# Design review: a minibinder against a peptidylprolyl isomerase

Target, a peptidylprolyl isomerase: MRLSSVSAAITLLLASVSALDKPLDIHIEHSTECSRKSARGDKVEVHYRGTLAADGSEFDASYNRGTPLSFHVGKGQVIKGWDEGLLDMCPGDKRRLTIQPEWGYGAKGMGPIPANSVLVFETELVGIAGVKRDEL

Starting binder: EEEKELYKKQLEKQKAIAAEMEDYLKENKEYLTEEEREKYKKYLEQMIEFIKEGDINFENGDYKNYKLVMYYALFQRFLQQVKKLVKKKKQ

Computed backbone of the complex, before any changes:
Amino acid sequence: MRLSSVSAAITLLLASVSALDKPLDIHIEHSTECSRKSARGDKVEVHYRGTLAADGSEFDASYNRGTPLSFHVGKGQVIKGWDEGLLDMCPGDKRRLTIQPEWGYGAKGMGPIPANSVLVFETELVGIAGVKRDEL
Amino acid sequence: EEEKELYKKQLEKQKAIAAEMEDYLKENKEYLTEEEREKYKKYLEQMIEFIKEGDINFENGDYKNYKLVMYYALFQRFLQQVKKLVKKKKQ
């Protein structure tokens, strides 16, 4: 009987570890067509809402400032999960990014973001600098 | 060299917002509970530590992969939260 209980606990623990291995999960919420998608090095504008996966609490949102965040994607100006998760998007596209801490704010955390936090970002690509937004 | 100038400008913005938050917390201490003061003092200490790391990287000529834009957005949020809290308590 005790051996059976130990086996069940070990199995449950292994399953939990396997479920947490992926550093970036991309869920496409809205996808459009365009002639030119975001690429590494582009200066992009992104609206976002960031929440902790653990409790759903919001730690940041561009909407509270009224302007999208502007940065060069793929250049280390933002967290790794963003640098990888915001490529190949058309203006107007929306994605939910689930980001493990190693591609987020890491082991240190920052403010309301605890150490080793899994992050959820709702994102919208607003525009790409120098690219005209055409409606087909 | 464009990376160096952008890094320097971003780092200066972060120093300015940390200084503003420090001054704001001192000037409005009476409107905050002890718990609120300790919370935002901790946030400010984390901001200052991040900026110190940024200064070291800049002095070493390392201008890559430091998430400066992302952290500045968080710092703006922290300051906005303190200001909103104080304004609510003054009403």

Nothing was measured in the lab; every structure and every effect on binding was a computed prediction.

## 1. Positions 29, 68 and 71

The first mutant swapped binder K to A at position 29, L to P at position 68 and Y to R at position 71. K29 had no lasting target contact, L68 made a backbone hydrogen bond with target Q77, and Y71 lay against target Y105 and M110.

For this mutant, binding probably deteriorated sharply, so the starting binder remained the best design so far. P68 touched target Q77 but, having no amide hydrogen, could not donate a hydrogen bond. R71 kept target M110 and lost Y105. Either loss could have mattered.

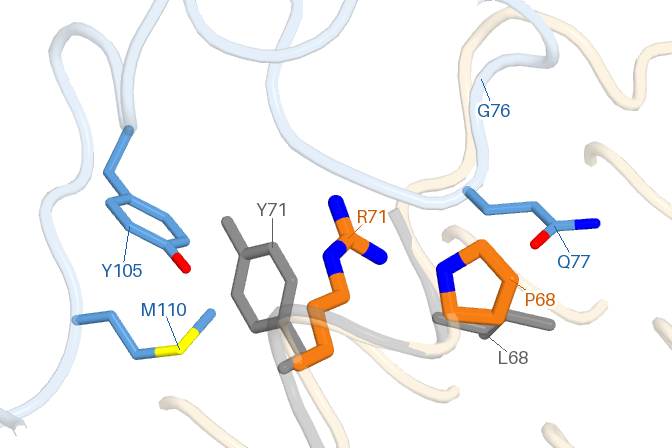
Y to R at position 71 and L to P at position 68 near target Q77, Y105 and M110, with old side chains gray, new ones orange and target residues blue. Throughout, dashed lines are the polar contacts of just the one model drawn; the text counts only contacts that most of the models share.

## 2. Position 70

The swap was M to Q at position 70. Binder M70 sat in a hydrophobic pocket formed by target V78, I79, W82, Y105 and F121.

Predicted binding after this swap was weaker. Q70 hydrogen-bonded to the backbone of target I79 but lost Y105, F121 and the backbone bond to Q77. The polar amide apparently could not replace methionine's nonpolar packing.

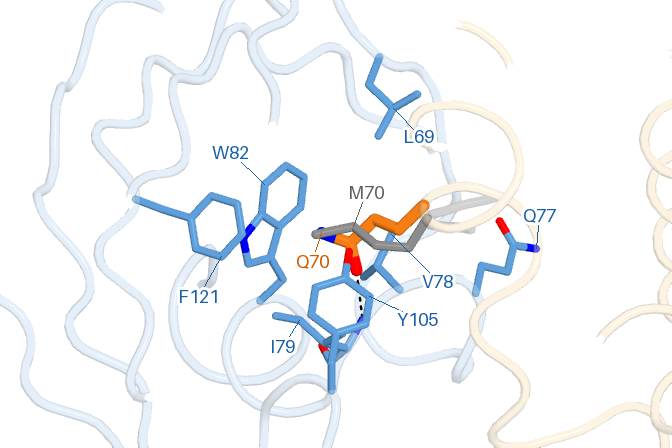
M to Q at position 70 among target V78, I79, W82, Y105 and F121.

## 3. Position 74

This mutant changed L to F at position 74, where the binder's third helix met target D60, Y105, M110 and I113.

In the modelled complex, this was a strongly affinity-reducing change. F74 reached target F59 and P112 but left D60, and binder A73 lost its hydrogen bond to target R65. The larger ring may have pushed its neighbours out of place.

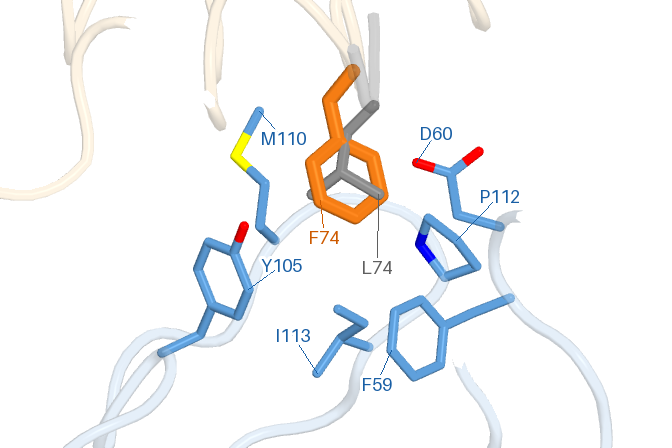
L to F at position 74 beside target F59, D60, Y105 and I113.

## 4. Positions 43, 71 and 74

The swaps were Y to G at position 43, Y to I at position 71 and L to N at position 74. Binder Y43 covered target G111 and P112, while Y71 and L74 both touched target Y105 and M110.

Binding probably deteriorated greatly, and the mutant could not be placed reliably on the target. Removing so much nonpolar surface at once was a plausible cause.

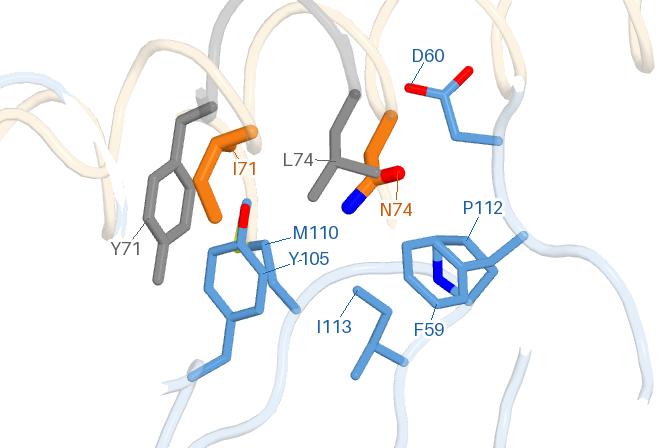
L to N at position 74 and Y to I at position 71 near target Y105, M110 and I113.

## 5. Positions 43, 66 and 71

This mutant combined Y to F at position 43, Y to D at position 66 and Y to L at position 71. The tyrosines had contacted, respectively, target G111 and P112, the G76 backbone, and Y105 and M110.

Computed binding afterwards was weaker. F43 added target M110 and D66 added a backbone bond to target I79, but L71 lost target Y105, and binder E53 lost its salt bridge to target K108. The losses seemingly outweighed the gains.

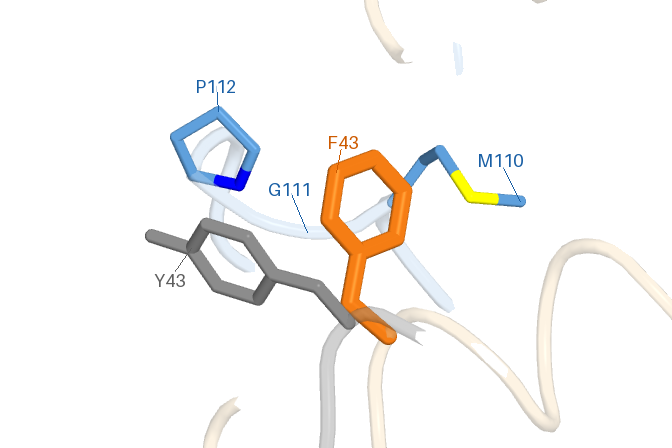
Y to F at position 43 beside target M110, G111 and P112.

## 6. Positions 67, 73 and 77

The swaps were K to W at position 67, A to K at position 73 and R to L at position 77. Binder K67 rested on target V78 and I79, the A73 backbone bonded to target R65, and R77 formed a salt bridge with target E58.

Together they were predicted to reduce affinity severely, and no dependable bound structure emerged. Tryptophan may have crowded the loop, or lysine repelled target R65.

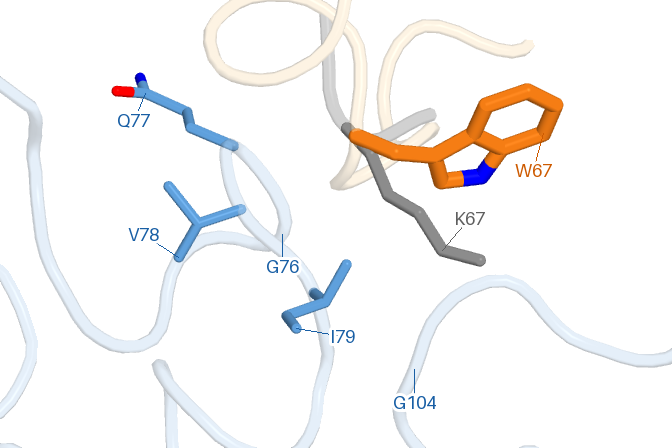
K to W at position 67 near target G76, V78, I79 and G104.

## 7. Position 70

The lone swap, M to W at position 70, replaced the binder side chain that reached target W82 and F121 in the pocket.

For this mutant, binding probably fell steeply. Its placement was too uncertain to assign contacts, but a rigid indole was likely too bulky for a space that accommodated flexible methionine.

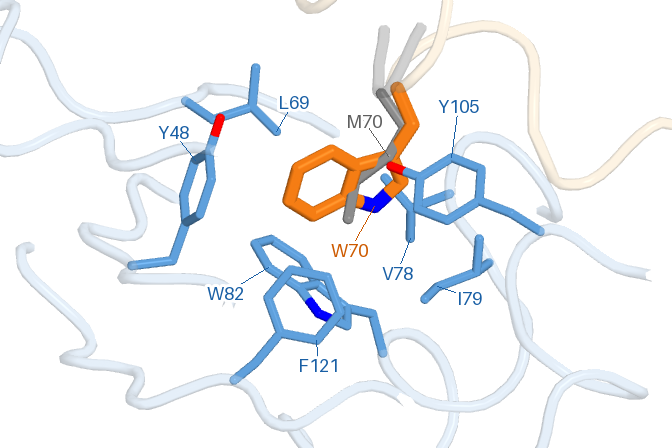
M to W at position 70 among target Y48, V78, W82, Y105 and F121.

## 8. Positions 53, 69 and 77

This mutant carried E to D at position 53, V to S at position 69 and R to Q at position 77. Binder E53 paired with target K108, V69 touched target L69 and Q77, and R77 lay along target E58, F59 and D60.

Binding after these swaps was predicted to be much weaker. D53 kept the salt bridge, and S69 lost target L69. The new glutamine gave up target E58 but hydrogen-bonded to target F59 and R65. Losing valine's hydrophobic contact was a possible cause, though it was not isolated.

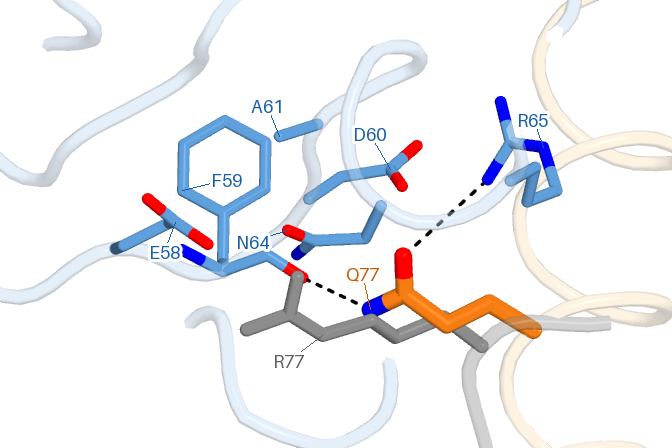
R to Q at position 77 beside target E58, F59, D60 and R65.

## 9. Positions 70, 71 and 77

The swaps were M to Y at position 70, Y to R at position 71 and R to K at position 77. The old residues, in turn, filled the pocket, leaned on target Y105 and M110, and paired with target E58.

The combination was modelled as strongly affinity-reducing, with no trustworthy binding geometry. As with tryptophan, an aromatic ring at position 70 may not have fitted.

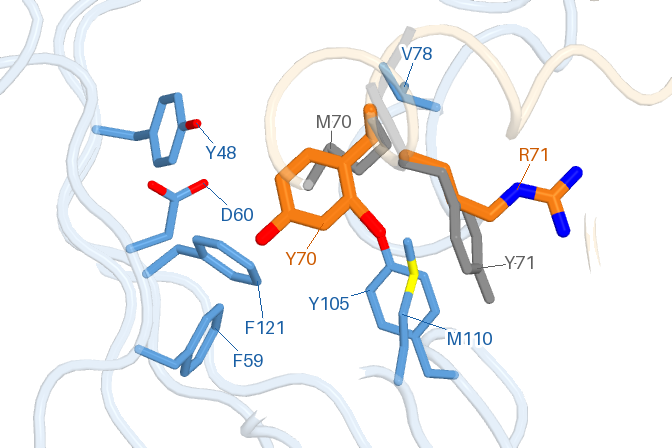
M to Y at position 70 and Y to R at position 71 near target Y48, Y105, M110 and F121.

## 10. Positions 65, 70 and 77

This mutant changed N to L at position 65, M to V at position 70 and R to N at position 77. Binder N65 only grazed target K75 and G76, M70 occupied the pocket, and R77 spanned target E58 to D60.

Binding to the target probably deteriorated. L65 met target Q77, and N77 bonded to the backbone of target F59. V70 retained target V78 and Y105 but lost I79, W82 and F121, suggesting that valine was too short for the pocket.

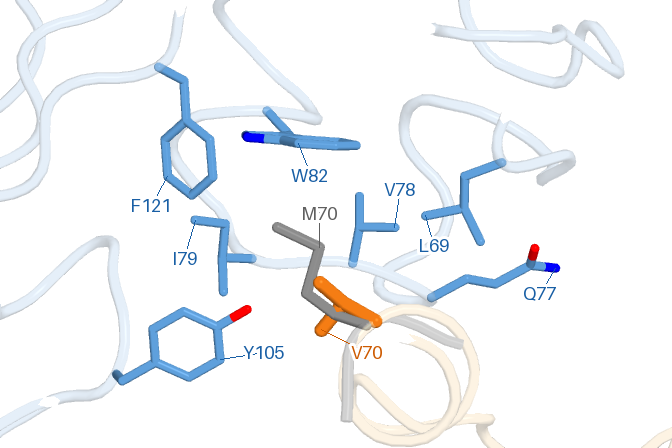
M to V at position 70 among target V78, I79, W82, Y105 and F121.

## 11. Positions 46, 69 and 73

The swaps were Q to N at position 46, V to I at position 69 and A to G at position 73. Binder Q46 hydrogen-bonded to the backbone of target G111, V69 touched target L69 and Q77, and A73 bonded to target R65.

Expected binding was far weaker, and the complex was left poorly defined. Asparagine's shorter reach, isoleucine's bulk or glycine's tendency to loosen helices could each have contributed.

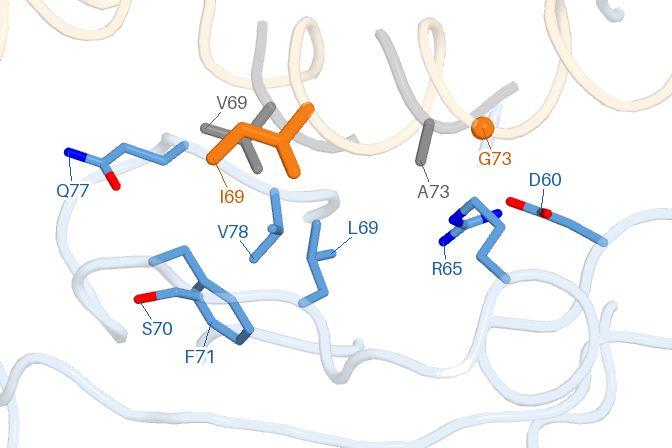
V to I at position 69 and A to G at position 73 near target R65, L69 and Q77.

## 12. Positions 50, 67 and 78

This mutant combined F to I at position 50, K to E at position 67 and F to H at position 78. Binder F50 brushed target M110, K67 lay on target V78 and I79, and F78 covered target M110, G111 and P112.

The computed effect was a large reduction in affinity, without a reliable arrangement of the two proteins. Histidine may have been too polar for its patch, and glutamate may have been unfavourable near backbone carbonyls.

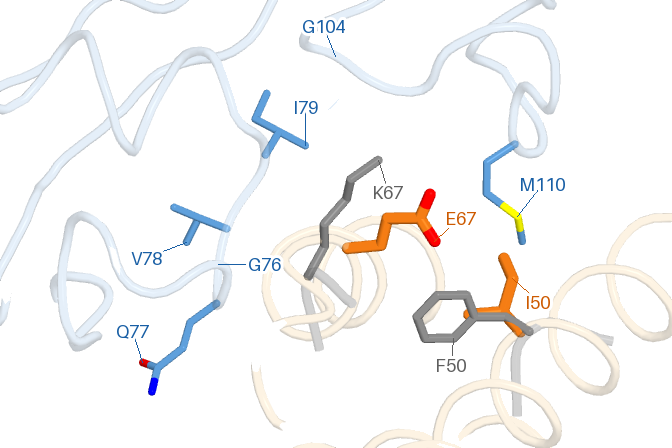
K to E at position 67 and F to I at position 50 near target V78, I79, G104 and M110.

## 13. Positions 74, 77 and 80

The swaps were L to I at position 74, R to D at position 77 and Q to F at position 80. Binder L74 touched target D60, Y105, M110 and I113, R77 paired with target E58, and Q80 rested on target R65.

For this mutant, binding probably worsened. I74 kept only target Y105, F80 touched target N64, and D77 bonded to target N64 while sitting close to D60. Thinner packing and repulsion between the aspartates were both plausible costs.

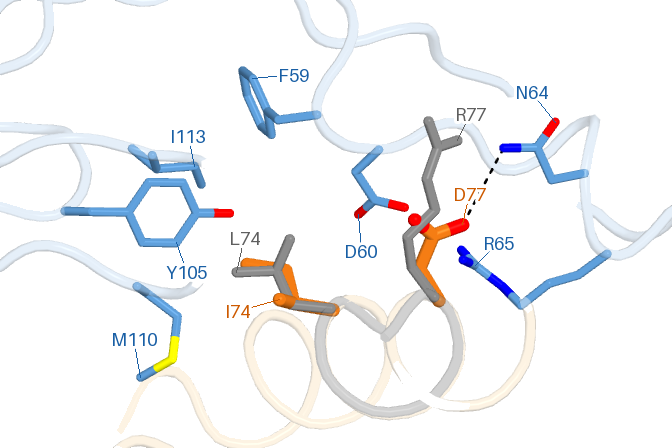
R to D at position 77 and L to I at position 74 near target D60, N64 and Y105.

## 14. Position 71

The swap was Y to W at position 71, where the binder's tyrosine lay against target Y105 and M110.

Modelled binding after the swap was much weaker. W71 kept both partners, but binder L74 lost target Y105 and binder L68 lost its backbone bond to target Q77. The larger ring perhaps shifted the helix, at a cost that a new salt bridge from binder R77 to target D60 did not offset.

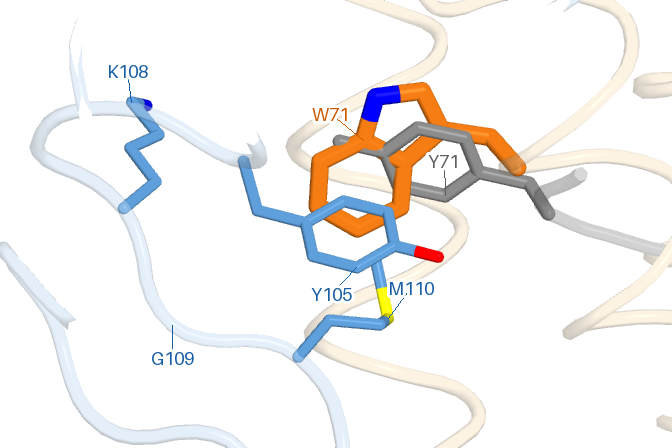
Y to W at position 71 beside target Y105, K108 and M110.

## 15. Position 67

This mutant changed K to S at position 67, in the loop before the binder's third helix. K67 touched target V78 and I79 and hydrogen-bonded to the backbones of target G76 and G104.

In the complex, this was predicted to be an affinity-enhancing change, and the mutant became the best design so far. S67 lost target G104 but kept the other contacts and added hydrogen bonds to the backbone of target V78 and I79. A short hydroxyl side chain probably suited this exposed backbone better than long, flexible lysine.

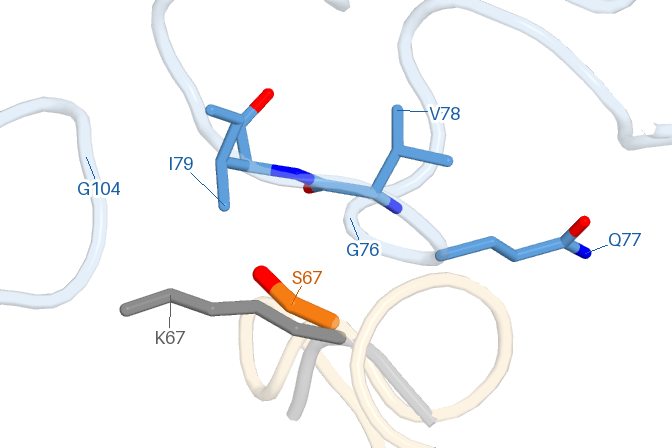
K to S at position 67 beside target G76, V78, I79 and G104.

## 16. Positions 6, 68 and 74

With S67 carried forward, the swaps were L to K at position 6, L to M at position 68 and L to S at position 74. Binder L6 skimmed target Q77, L68 bonded to that residue's backbone, and L74 sat against target D60, Y105, M110 and I113.

Binding probably deteriorated greatly relative to the best design so far, and the swaps were dropped. No credible placement was found, though serine would likely have left leucine's mostly nonpolar site underfilled.

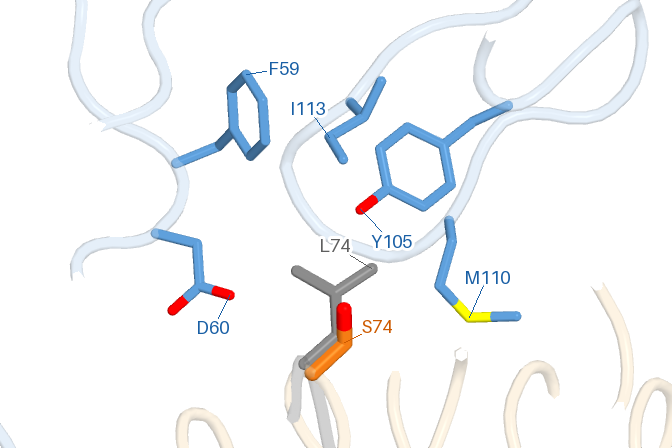
L to S at position 74, overlaid on the earlier design's pose, near target D60, Y105, M110 and I113.

## 17. Positions 56, 77 and 80

This mutant added I to E at position 56, R to Q at position 77 and Q to L at position 80. Binder I56 had no persistent target contact, R77 paired with target E58 and contacted F59 and D60, and Q80 lightly touched target N64 and R65.

Predicted binding after these swaps was stronger, making this the best design so far. Binder Q77 touched target D60 and hydrogen-bonded to target R65, L80 settled on target N64, and E56 still made no lasting contact. The salt bridge thus appeared dispensable. No single swap could take the credit, especially as the same glutamine appeared in mutant 8.

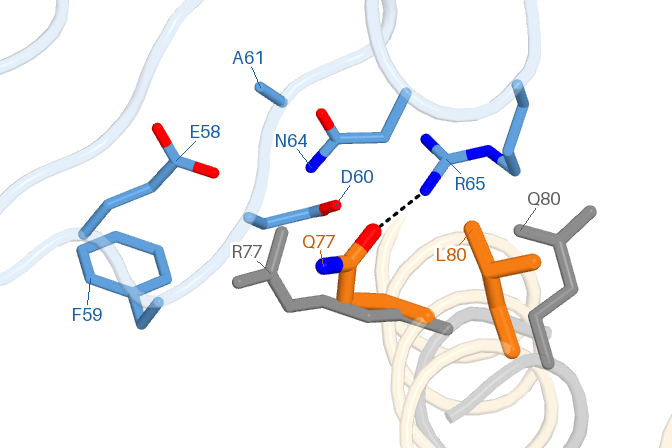
R to Q at position 77 and Q to L at position 80 near target E58, D60, N64 and R65.

## 18. Positions 69, 74 and 78

The swaps, made on mutant 17, were V to I at position 69, L to E at position 74 and F to Y at position 78. Binder V69 touched target L69 and Q77, L74 touched target D60, Y105, M110 and I113, and F78 covered target M110 to P112.

The set was computed to be strongly affinity-reducing and was not kept. Its contacts could not be assigned reliably, but burying glutamate near target D60 was a likely penalty.

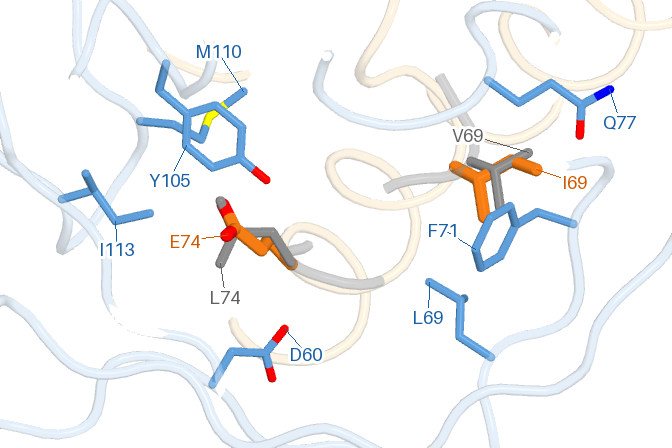
L to E at position 74 and V to I at position 69 near target D60, L69, Y105 and M110.

## The resulting design and what the predictions favored

The best design overall was mutant 17: EEEKELYKKQLEKQKAIAAEMEDYLKENKEYLTEEEREKYKKYLEQMIEFIKEGDENFENGDYKNYSLVMYYALFQQFLLQVKKLVKKKKQ

It differed from the start by I to E at position 56, K to S at position 67, R to Q at position 77 and Q to L at position 80, and its interface was predicted with confidence.

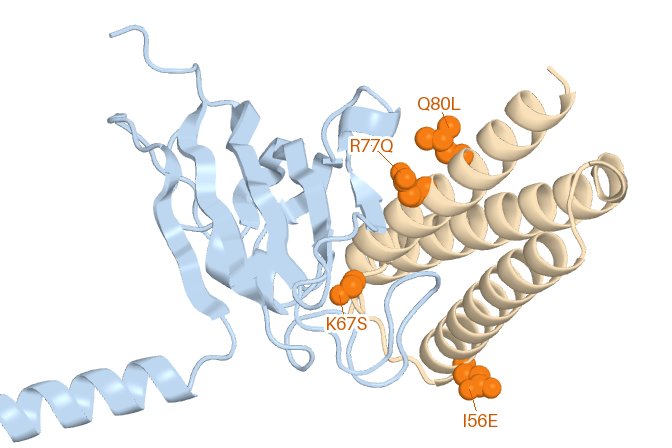
The final complex, with the target pale blue, the binder pale orange and side chains that differ from the start as orange spheres.

The predictions favored a closely fitted hydrophobic centre on the binder's third helix: flexible methionine at 70 in the pocket lined by target W82 and F121, tyrosine at 71 against target Y105 and M110, and leucine at 74 reaching target I113. Enlarging any one of these sharply weakened predicted binding. Smaller or more polar replacements also fared worse, though mostly alongside other swaps.

Around that centre, binder Y43, Q46, F50, F75 and F78 covered the target loop from M110 to P112, V69 met target L69, A73 bonded to target R65, and E53 paired with target K108. None was swapped alone, so their individual requirements remained uncertain.

The predicted gains lay at the edges. Serine at binder position 67, bonding to the backbone of target V78 and I79, was the only isolated improvement, while neutral glutamine at 77 and leucine at 80 were favored as a set with E56. The predictions argued against extra bulk or lost nonpolar packing at the centre and, more tentatively, against acidic side chains near target D60.